# An antibody Fv against ribosomal protein L29

The starting design is an antibody Fv that lies across the helices of 50S ribosomal protein L29 from Bacillota. All structures and binding effects here are computed rather than measured, and could be mistaken.

Target sequence: MYYTKEELAEAKRQIDSTIHKLQQTLKTLQSKEKAEKCQSQITLARRRVKAFTIASDLIAKEAERQTEESAP

Starting design: VH: QVQLVQSGAEVKKPGASVKVSCKASGYSFIFYYINWMRQAPGQGLEWMGWIGGYDGWTTYADKFQGRVTFTLDTSISTAYMELSRLRSDDTAVYYCARGSFSGNYGYFPYWGQGTLVTVSS VL: DVVMTQSPLSLPVTLGQPASISCRSSQSLLLLTGNNLVHWYLQKPGQSPQLLIYLASNRASGVPDRFSGSGSGTDFTLKISRVEAEDVGVYYCMQSWQEPRTFGQGTKLEIK

Predicted starting complex, target first:
Amino acid sequence: MYYTKEELAEAKRQIDSTIHKLQQTLKTLQSKEKAEKCQSQITLARRRVKAFTIASDLIAKEAERQTEESAP
Amino acid sequence: QVQLVQSGAEVKKPGASVKVSCKASGYSFIFYYINWMRQAPGQGLEWMGWIGGYDGWTTYADKFQGRVTFTLDTSISTAYMELSRLRSDDTAVYYCARGSFSGNYGYFPYWGQGTLVTVSS
Amino acid sequence: DVVMTQSPLSLPVTLGQPASISCRSSQSLLLLTGNNLVHWYLQKPGQSPQLLIYLASNRASGVPDRFSGSGSGTDFTLKISRVEAEDVGVYYCMQSWQEPRTFGQGTKLEIK
Repeated sequence: MYYTKEELAEAKRQIDSTIHKLQQTLKTLQSKEKAEKCQSQITLARRRVKAFTIASDLIAKEAERQTEESAP
Repeated sequence: QVQLVQSGAEVKKPGASVKVSCKASGYSFIFYYINWMRQAPGQGLEWMGWIGGYDGWTTYADKFQGRVTFTLDTSISTAYMELSRLRSDDTAVYYCARGSFSGNYGYFPYWGQGTLVTVSS
Repeated sequence: DVVMTQSPLSLPVTLGQPASISCRSSQSLLLLTGNNLVHWYLQKPGQSPQLLIYLASNRASGVPDRFSGSGSGTDFTLKISRVEAEDVGVYYCMQSWQEPRTFGQGTKLEIK
């Protein structure tokens, strides 16, 4: 798999921005009595945070792997 | 392997500015945030803000807004913190730290060695 | 701002004995994903802080298993099962629930 570090960085930035927005949504929903009324929104946001965090971590691991293979 | 090496100690007069550098090595610089903290003598740690390695996006703690500027030079994997209009209570050790592997969790696994900034008349 | 309150602030301990440090936050740090956004650092004399525990209970790379973290919500604990001389320093908890990131006051661990 041969993505440049710049492509990986842009992908990670986009994913991390989305994770941040989802986490703010979760914090809003869990701080109010509306939590029981918004269970499907909470579930979706939780699942997306987990999935996108995995993707972000894998992108970062790939960037580190490329650095170690090119180590001086 | 990950290292953050900061510039040397500085002595400044009130009203001056100081610029501290933080050179990173051993990882892909643009993938991580650099956080800045300070620690006054005999005191605890205080977060000043962070800068994103890819986009240069900055967040400053309200206490420092208007006096602190974070910048990057990605070609040399270096972050900078400039604090202006120095006061004697800005005397502290200033630290840079790299954000976590999963940057959305906000912990700091690697720290620079610290830079003592002394503000005295 | 989230206030992080540590106790005790001074902790003299006999070598080989256990130690326990408490950290309490002014609001819950438990995200609905299950993660508690609290972390522990050790600052040894003359050194920069080093990460010990992240997300309440995970040991950072290279941290001995005598260190453990526990707790959820607002109450968190760092434990050292058998204190060694190299454990001397100031321990800080930190929250990453929101900006600004805030630290506890620190707990100075000393060998008595």

The prefixes H: and L: mark the binder's heavy and light chains; unprefixed residues belong to the target. Numbering is sequential along each chain.

In CDR-H1, H:Phe31 rests against Lys5, Leu8, Ala9, Lys12 and Ala63. In CDR-H2, H:Tyr54 and H:Asp55 meet Arg13, while CDR-H3 reaches Asp16, Ile19 and Asp57. The light chain covers Lys27, Gln30 and Arg46. Each step mutates the best design so far, called the reference, and only improvements are carried forward.

## Step 1: H:p.Phe31Trp/H:p.Phe101Gln

With these mutations in place, predicted binding is far worse. Tryptophan enlarges the ring beside Leu8 and Ala9, while glutamine replaces a ring lying against Asp57, Ala60 and Lys61. No reliable pose emerges, so crowding at H:31 is only a possibility.

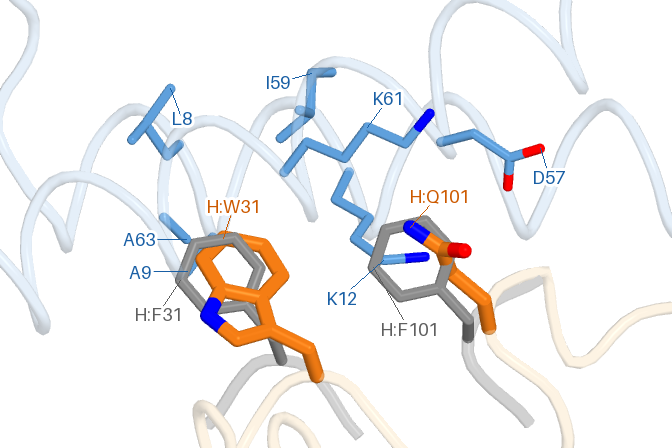
H:p.Phe31Trp/H:p.Phe101Gln near Leu8, Ala9 and Asp57, with old side chains gray, new ones orange and target residues blue. Here and below, any dashes link polar atoms that lie close in one sampled model; only those that persist from model to model count as bonds in the text.

## Step 2: H:p.Phe31Leu/H:p.Tyr32His/L:p.Leu31Tyr

Introduced together, these mutations are predicted to impair binding. They replace the H:Phe31 ring, the tyrosine that hydrogen-bonds to Glu64, and the leucine touching Gln23 and Lys27. The variant cannot be placed with confidence, and the three effects cannot be separated.

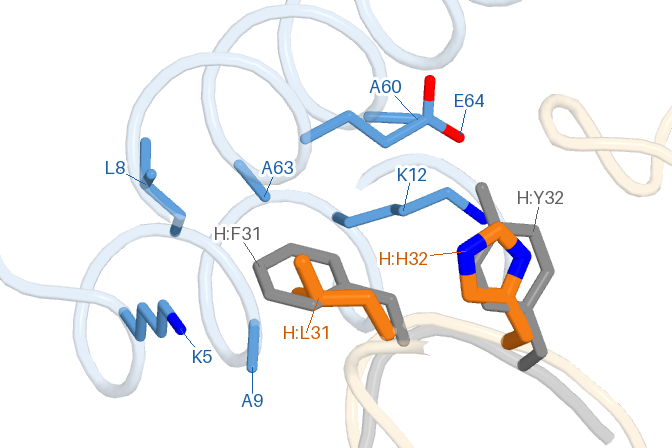
H:p.Phe31Leu/H:p.Tyr32His near Leu8, Ala63 and Glu64.

## Step 3: H:p.Phe101Gln/H:p.Ser102Met

Compared with the reference, this variant has about equal computed binding. H:Gln101 keeps contact with Ala60 and hydrogen-bonds to Asp57 and, through its backbone, Lys12. H:Met102 trades serine's bond to Asp57 for packing against Thr53. These exchanges may cancel, and H:101 appears not to need a ring.

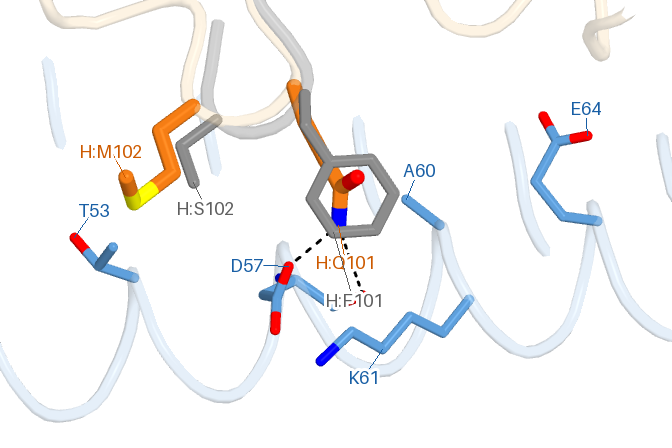
H:p.Phe101Gln/H:p.Ser102Met near Thr53, Asp57 and Ala60.

## Step 4: H:p.Asn104Gly/L:p.Trp97Tyr

This form is expected to perform worse than the reference. Glycine removes a side chain that hydrogen-bonds to Asp16 and touches Ile19, while tyrosine shrinks the ring beside Lys27. Either could cost contact, but the new pose is uncertain.

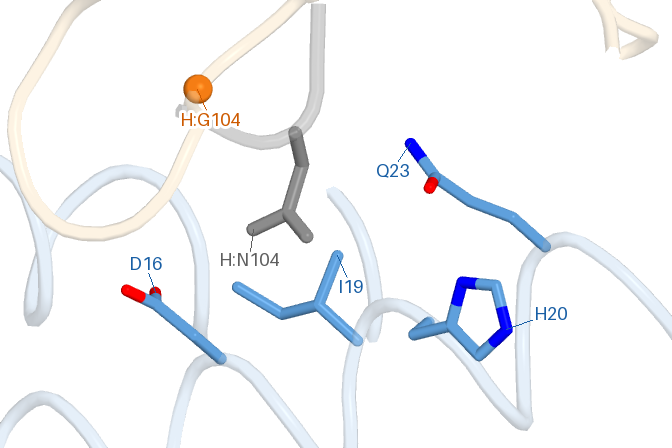
H:p.Asn104Gly laid onto the reference pose, near Asp16 and Ile19.

## Step 5: H:p.Ser102Ala

With alanine here, predicted binding is about the same. The hydroxyl's bond to Asp57 disappears, and alanine only grazes Asp16. H:Phe101 also loses Ala60 and Lys61, and L:Leu32 its backbone bond to Arg46, suggesting that these contacts contribute little.

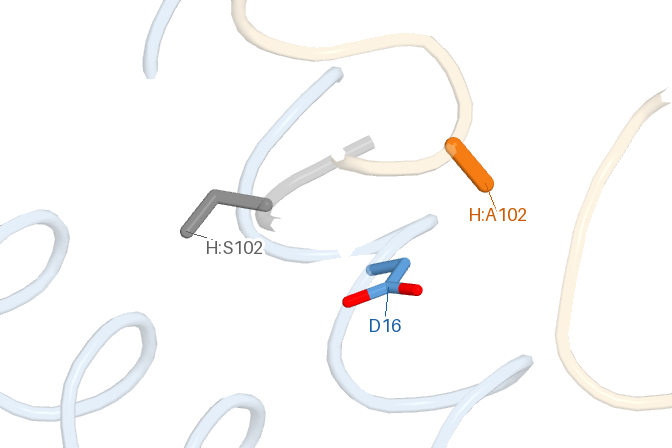
H:p.Ser102Ala beside Asp16, with the old binder laid onto the new pose.

## Step 6: L:p.Trp97Tyr

On its own, this CDR-L3 mutation impairs modelled binding. Tyrosine keeps tryptophan's packing and backbone bond with Lys27 and adds a hydrogen bond to Gln30, but L:Leu32 loses its backbone bond to Gln30. The new bond may merely displace an old one, while the smaller ring offers less surface.

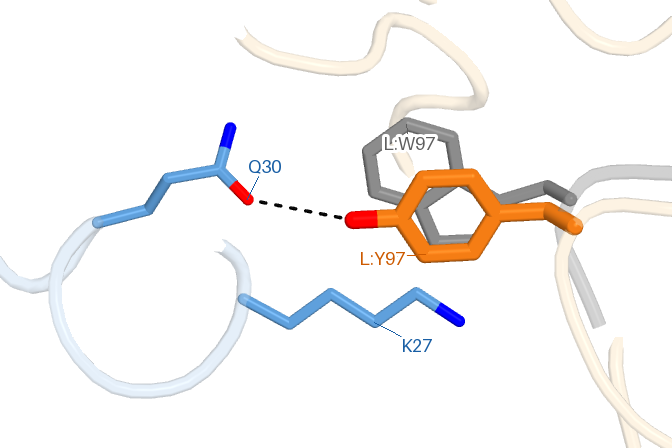
L:p.Trp97Tyr beside Lys27 and Gln30.

## Step 7: H:p.Tyr54Phe/L:p.Thr33Ser

Set against the reference, this variant is predicted to bind far worse. The ring beside Ala9, Glu10 and Arg13 loses its hydroxyl, and the side chain against Arg46 and Val49 its methyl. Without a dependable pose, the large effect of such small deletions is unexplained.

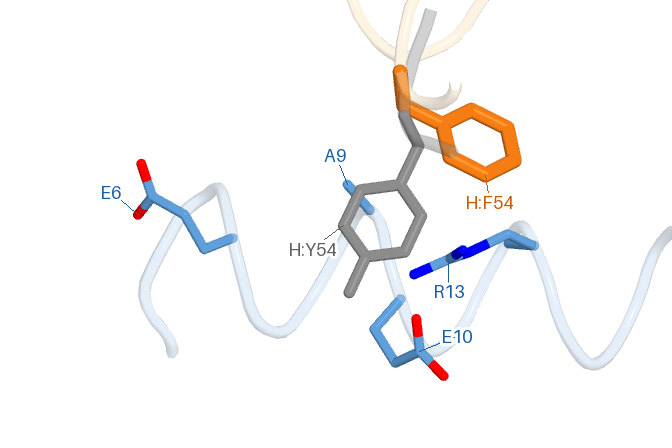
H:p.Tyr54Phe near Ala9, Glu10 and Arg13.

## Step 8: H:p.Gly103Pro

This form is predicted to outperform the starting design and becomes the reference. Glycine has no steady target contact, whereas proline rests against Asp16. H:Phe101 gains a backbone bond to Lys12 but leaves Lys61; H:Phe31 stops packing against Lys12, and H:Ser102 loses its bond to Asp57. Proline restricts backbone rotation, so it may also hold CDR-H3 in a suitable shape.

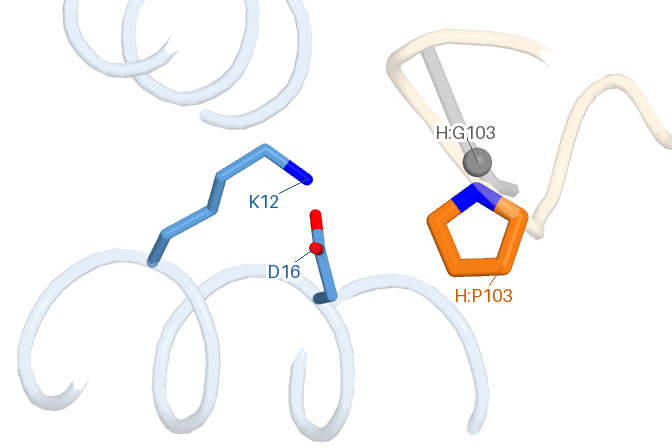
H:p.Gly103Pro near Lys12 and Asp16.

## Step 9: H:p.Tyr54Arg/H:p.Asn104Lys

With this pair in place, expected binding is far worse. In the reference, H:Tyr54 hydrogen-bonds to Glu10 beside Arg13, and H:Asn104 bonds to the Asp16 backbone while touching Ile19 and His20. Long cationic side chains may suit neither positive Arg13 nor nonpolar Ile19, though no trustworthy pose confirms this.

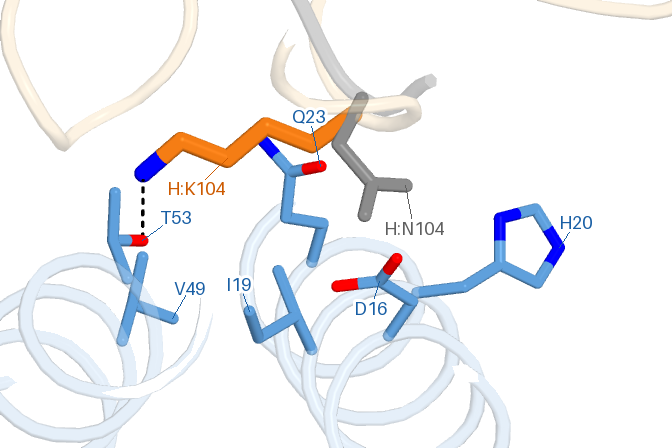
H:p.Asn104Lys near Asp16, Ile19 and His20.

## Step 10: H:p.Gly26Pro

Introduced into CDR-H1, this proline impairs predicted binding. Marginal contact shifts from Glu64 to Thr67, and H:Ser28 loses its hydrogen bond to Thr67. This loop may need a backbone shape that glycine allows and proline does not.

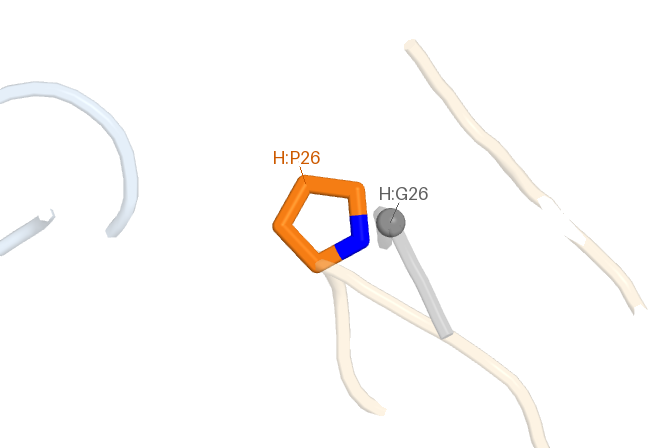
H:p.Gly26Pro, with no target residue close enough to draw.

## Step 11: H:p.Tyr27Phe

Relative to the reference, this variant's computed binding is worse. Tyrosine only brushes Glu64, and phenylalanine makes no steady contact. So small a change at the interface does not explain the result.

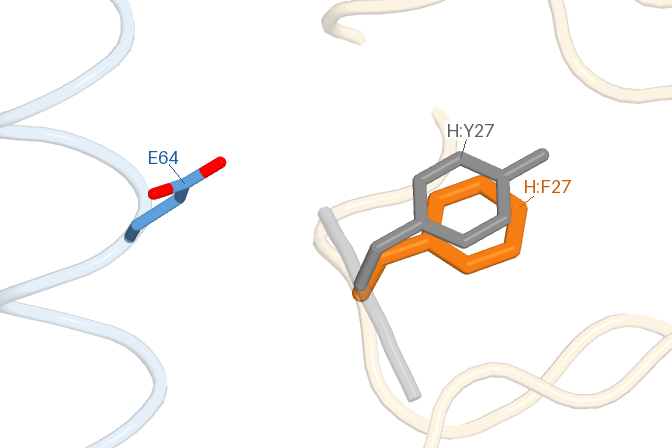
H:p.Tyr27Phe near Glu64.

## Step 12: H:p.Phe101Ser/H:p.Ser102Ala

This form is expected to bind better and becomes the reference. H:Ser101 keeps the backbone bond to Lys12 and exchanges packing against Thr53, Ser56 and Asp57 for a hydrogen bond to Asp57. At H:102, glancing contact moves from Asp16 to Thr53 and Ser56.

Elsewhere, H:Asn104 gains a bond to Gln23, L:Leu31 meets Leu26, and L:Leu32 gains a backbone bond to Gln30 while leaving Arg46. A small hydrogen-bond donor plausibly suits acidic Asp57, but neither mutation is isolated in this background.

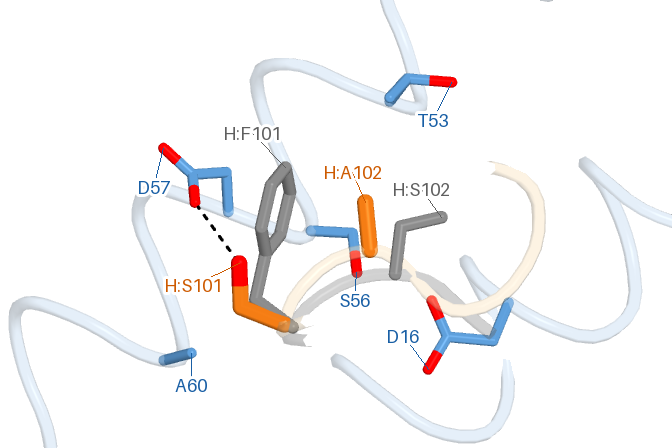
H:p.Phe101Ser/H:p.Ser102Ala near Thr53, Ser56 and Asp57.

## Step 13: H:p.Phe31Glu/H:p.Asp55Leu/H:p.Ala102Asn

With these three in place, predicted binding is far worse. Glutamate brings charge to the nonpolar patch of Leu8, Ala9 and Ala63, leucine cannot keep aspartate's salt bridge to Arg13, and asparagine adds bulk near Thr53. Any could contribute, as the pose is unresolved.

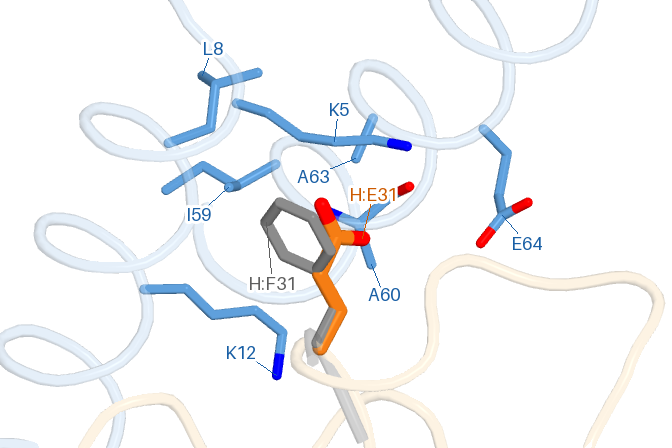
H:p.Phe31Glu laid onto the reference pose, near Leu8, Ile59 and Ala63.

## Step 14: H:p.Asn104Gly

Introduced alone, this mutation severely impairs modelled binding. Asparagine lies against Ile19 and hydrogen-bonds to Gln23 and Thr53; glycine scarcely reaches Gln23. H:Phe31 also loses Lys5, and H:Tyr54 its bond to Glu10. The asparagine probably anchors the loop across the helices.

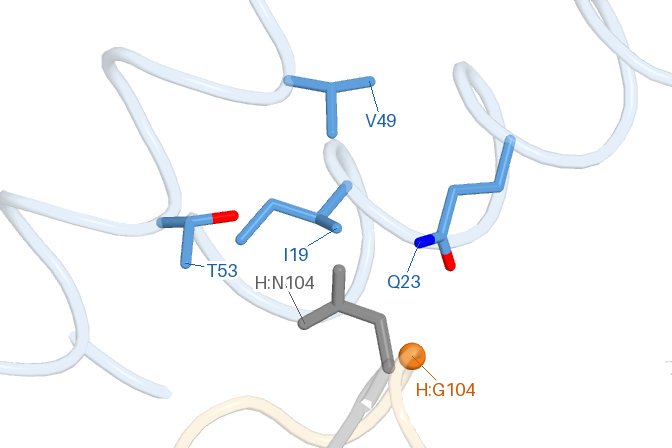
H:p.Asn104Gly near Ile19, Gln23 and Thr53.

## Step 15: H:p.Asp55Trp/H:p.Asn104His

Judged against the reference, this variant is predicted to bind worse. H:Trp55 touches Arg13 and hydrogen-bonds to Glu10, but the salt bridge goes and H:Tyr54 loses Glu10. H:His104 keeps Ile19 and the Thr53 bond, yet no longer bonds to Gln23. Added packing elsewhere apparently fails to repay the lost polar contacts.

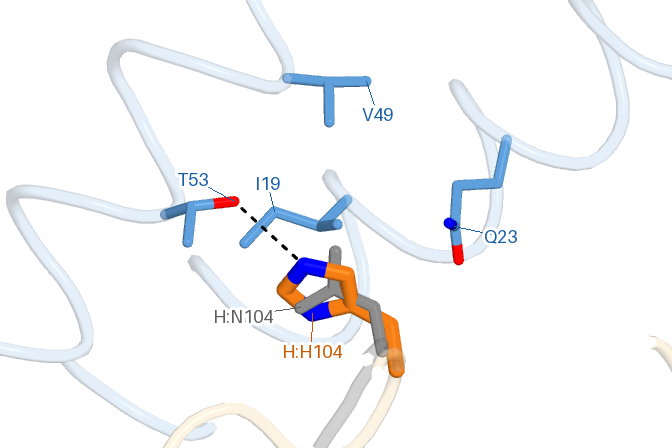
H:p.Asn104His near Ile19, Gln23 and Thr53.

## Step 16: H:p.Phe31Asp/L:p.Leu32Gln

This form is expected to perform far worse than the reference. Aspartate puts a short, charged group where the ring meets Leu8 and Ala63, and glutamine replaces the leucine lying against Gln30. Lost nonpolar packing is a reasonable inference, although no convincing pose is available.

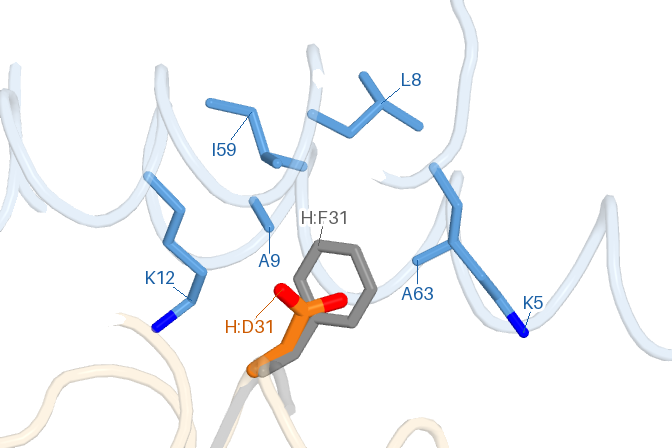
H:p.Phe31Asp laid onto the reference pose, near Leu8, Ala9 and Ala63.

## Step 17: H:p.Gly52Tyr/H:p.Tyr54Trp/H:p.Tyr105Met

With these mutations in place, predicted binding is better, and all three are kept. Where glycine has no steady contact, H:Tyr52 hydrogen-bonds to the Ala9 backbone and lies against Arg13. H:Trp54 retains Ala9 and the Glu10 bond while exchanging Arg13 for Glu6. H:Met105 touches Thr53, like the tyrosine before it.

H:Tyr33 also gains a bond to Asp16 and H:Trp57 meets Arg13, although H:Phe31 loses its backbone bond to Lys12. Broader aromatic coverage of this helix may explain the gain, but no single mutation can be credited.

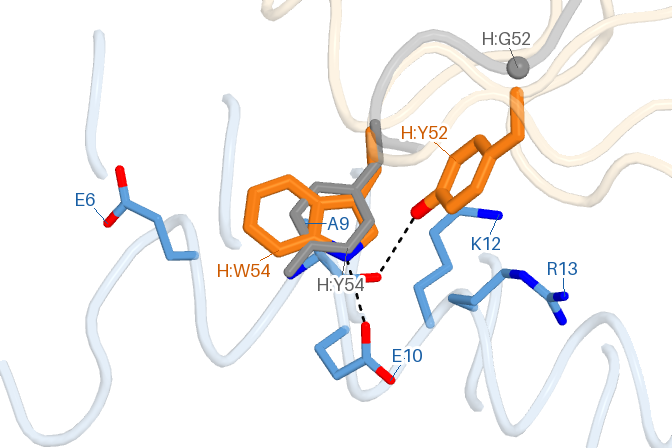
H:p.Gly52Tyr/H:p.Tyr54Trp near Glu6, Ala9, Glu10 and Arg13.

## The resulting design

The best design comes from step 17 and is predicted to bind far better than the start. It carries H:p.Gly52Tyr/H:p.Tyr54Trp/H:p.Phe101Ser/H:p.Ser102Ala/H:p.Gly103Pro/H:p.Tyr105Met.

Final design: VH: QVQLVQSGAEVKKPGASVKVSCKASGYSFIFYYINWMRQAPGQGLEWMGWIYGWDGWTTYADKFQGRVTFTLDTSISTAYMELSRLRSDDTAVYYCARGSSAPNMGYFPYWGQGTLVTVSS VL: DVVMTQSPLSLPVTLGQPASISCRSSQSLLLLTGNNLVHWYLQKPGQSPQLLIYLASNRASGVPDRFSGSGSGTDFTLKISRVEAEDVGVYYCMQSWQEPRTFGQGTKLEIK

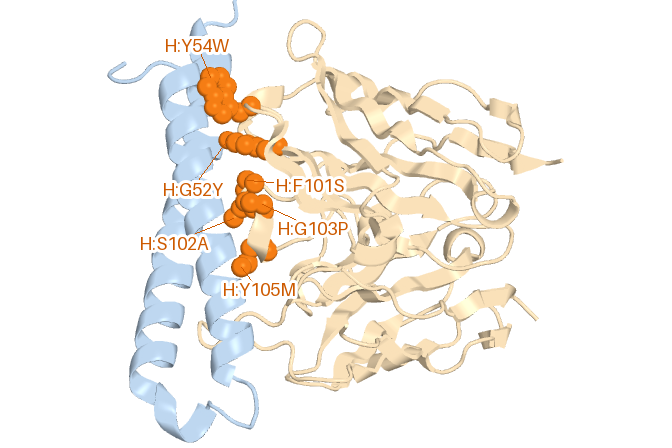
The final complex, with the target pale blue, the binder pale orange and side chains that differ from the start as orange spheres.

## What this target wants from a binder

The predictions favor an interface carried mainly by the heavy chain, with light-chain support at His20, Arg46 and Lys50. Phenylalanine at H:31 suits the nonpolar patch around Leu8 and Ala63. Along Ala9, Glu10 and Arg13, they favor aromatic hydrogen-bond donors at H:52 and H:54, with H:Asp55 supplying a salt bridge. In CDR-H3, they favor small residues at H:101 and H:102, including a donor for Asp57, proline at H:103 against Asp16, and asparagine at H:104 between Ile19 and Thr53.

Single mutations argue against glycine at H:104, proline at H:26, phenylalanine at H:27 and tyrosine at L:97. Less directly, since the evidence comes from combined mutations, the predictions discourage replacing H:Phe31, removing the charge at H:55, or placing positive charges at H:54 and H:104.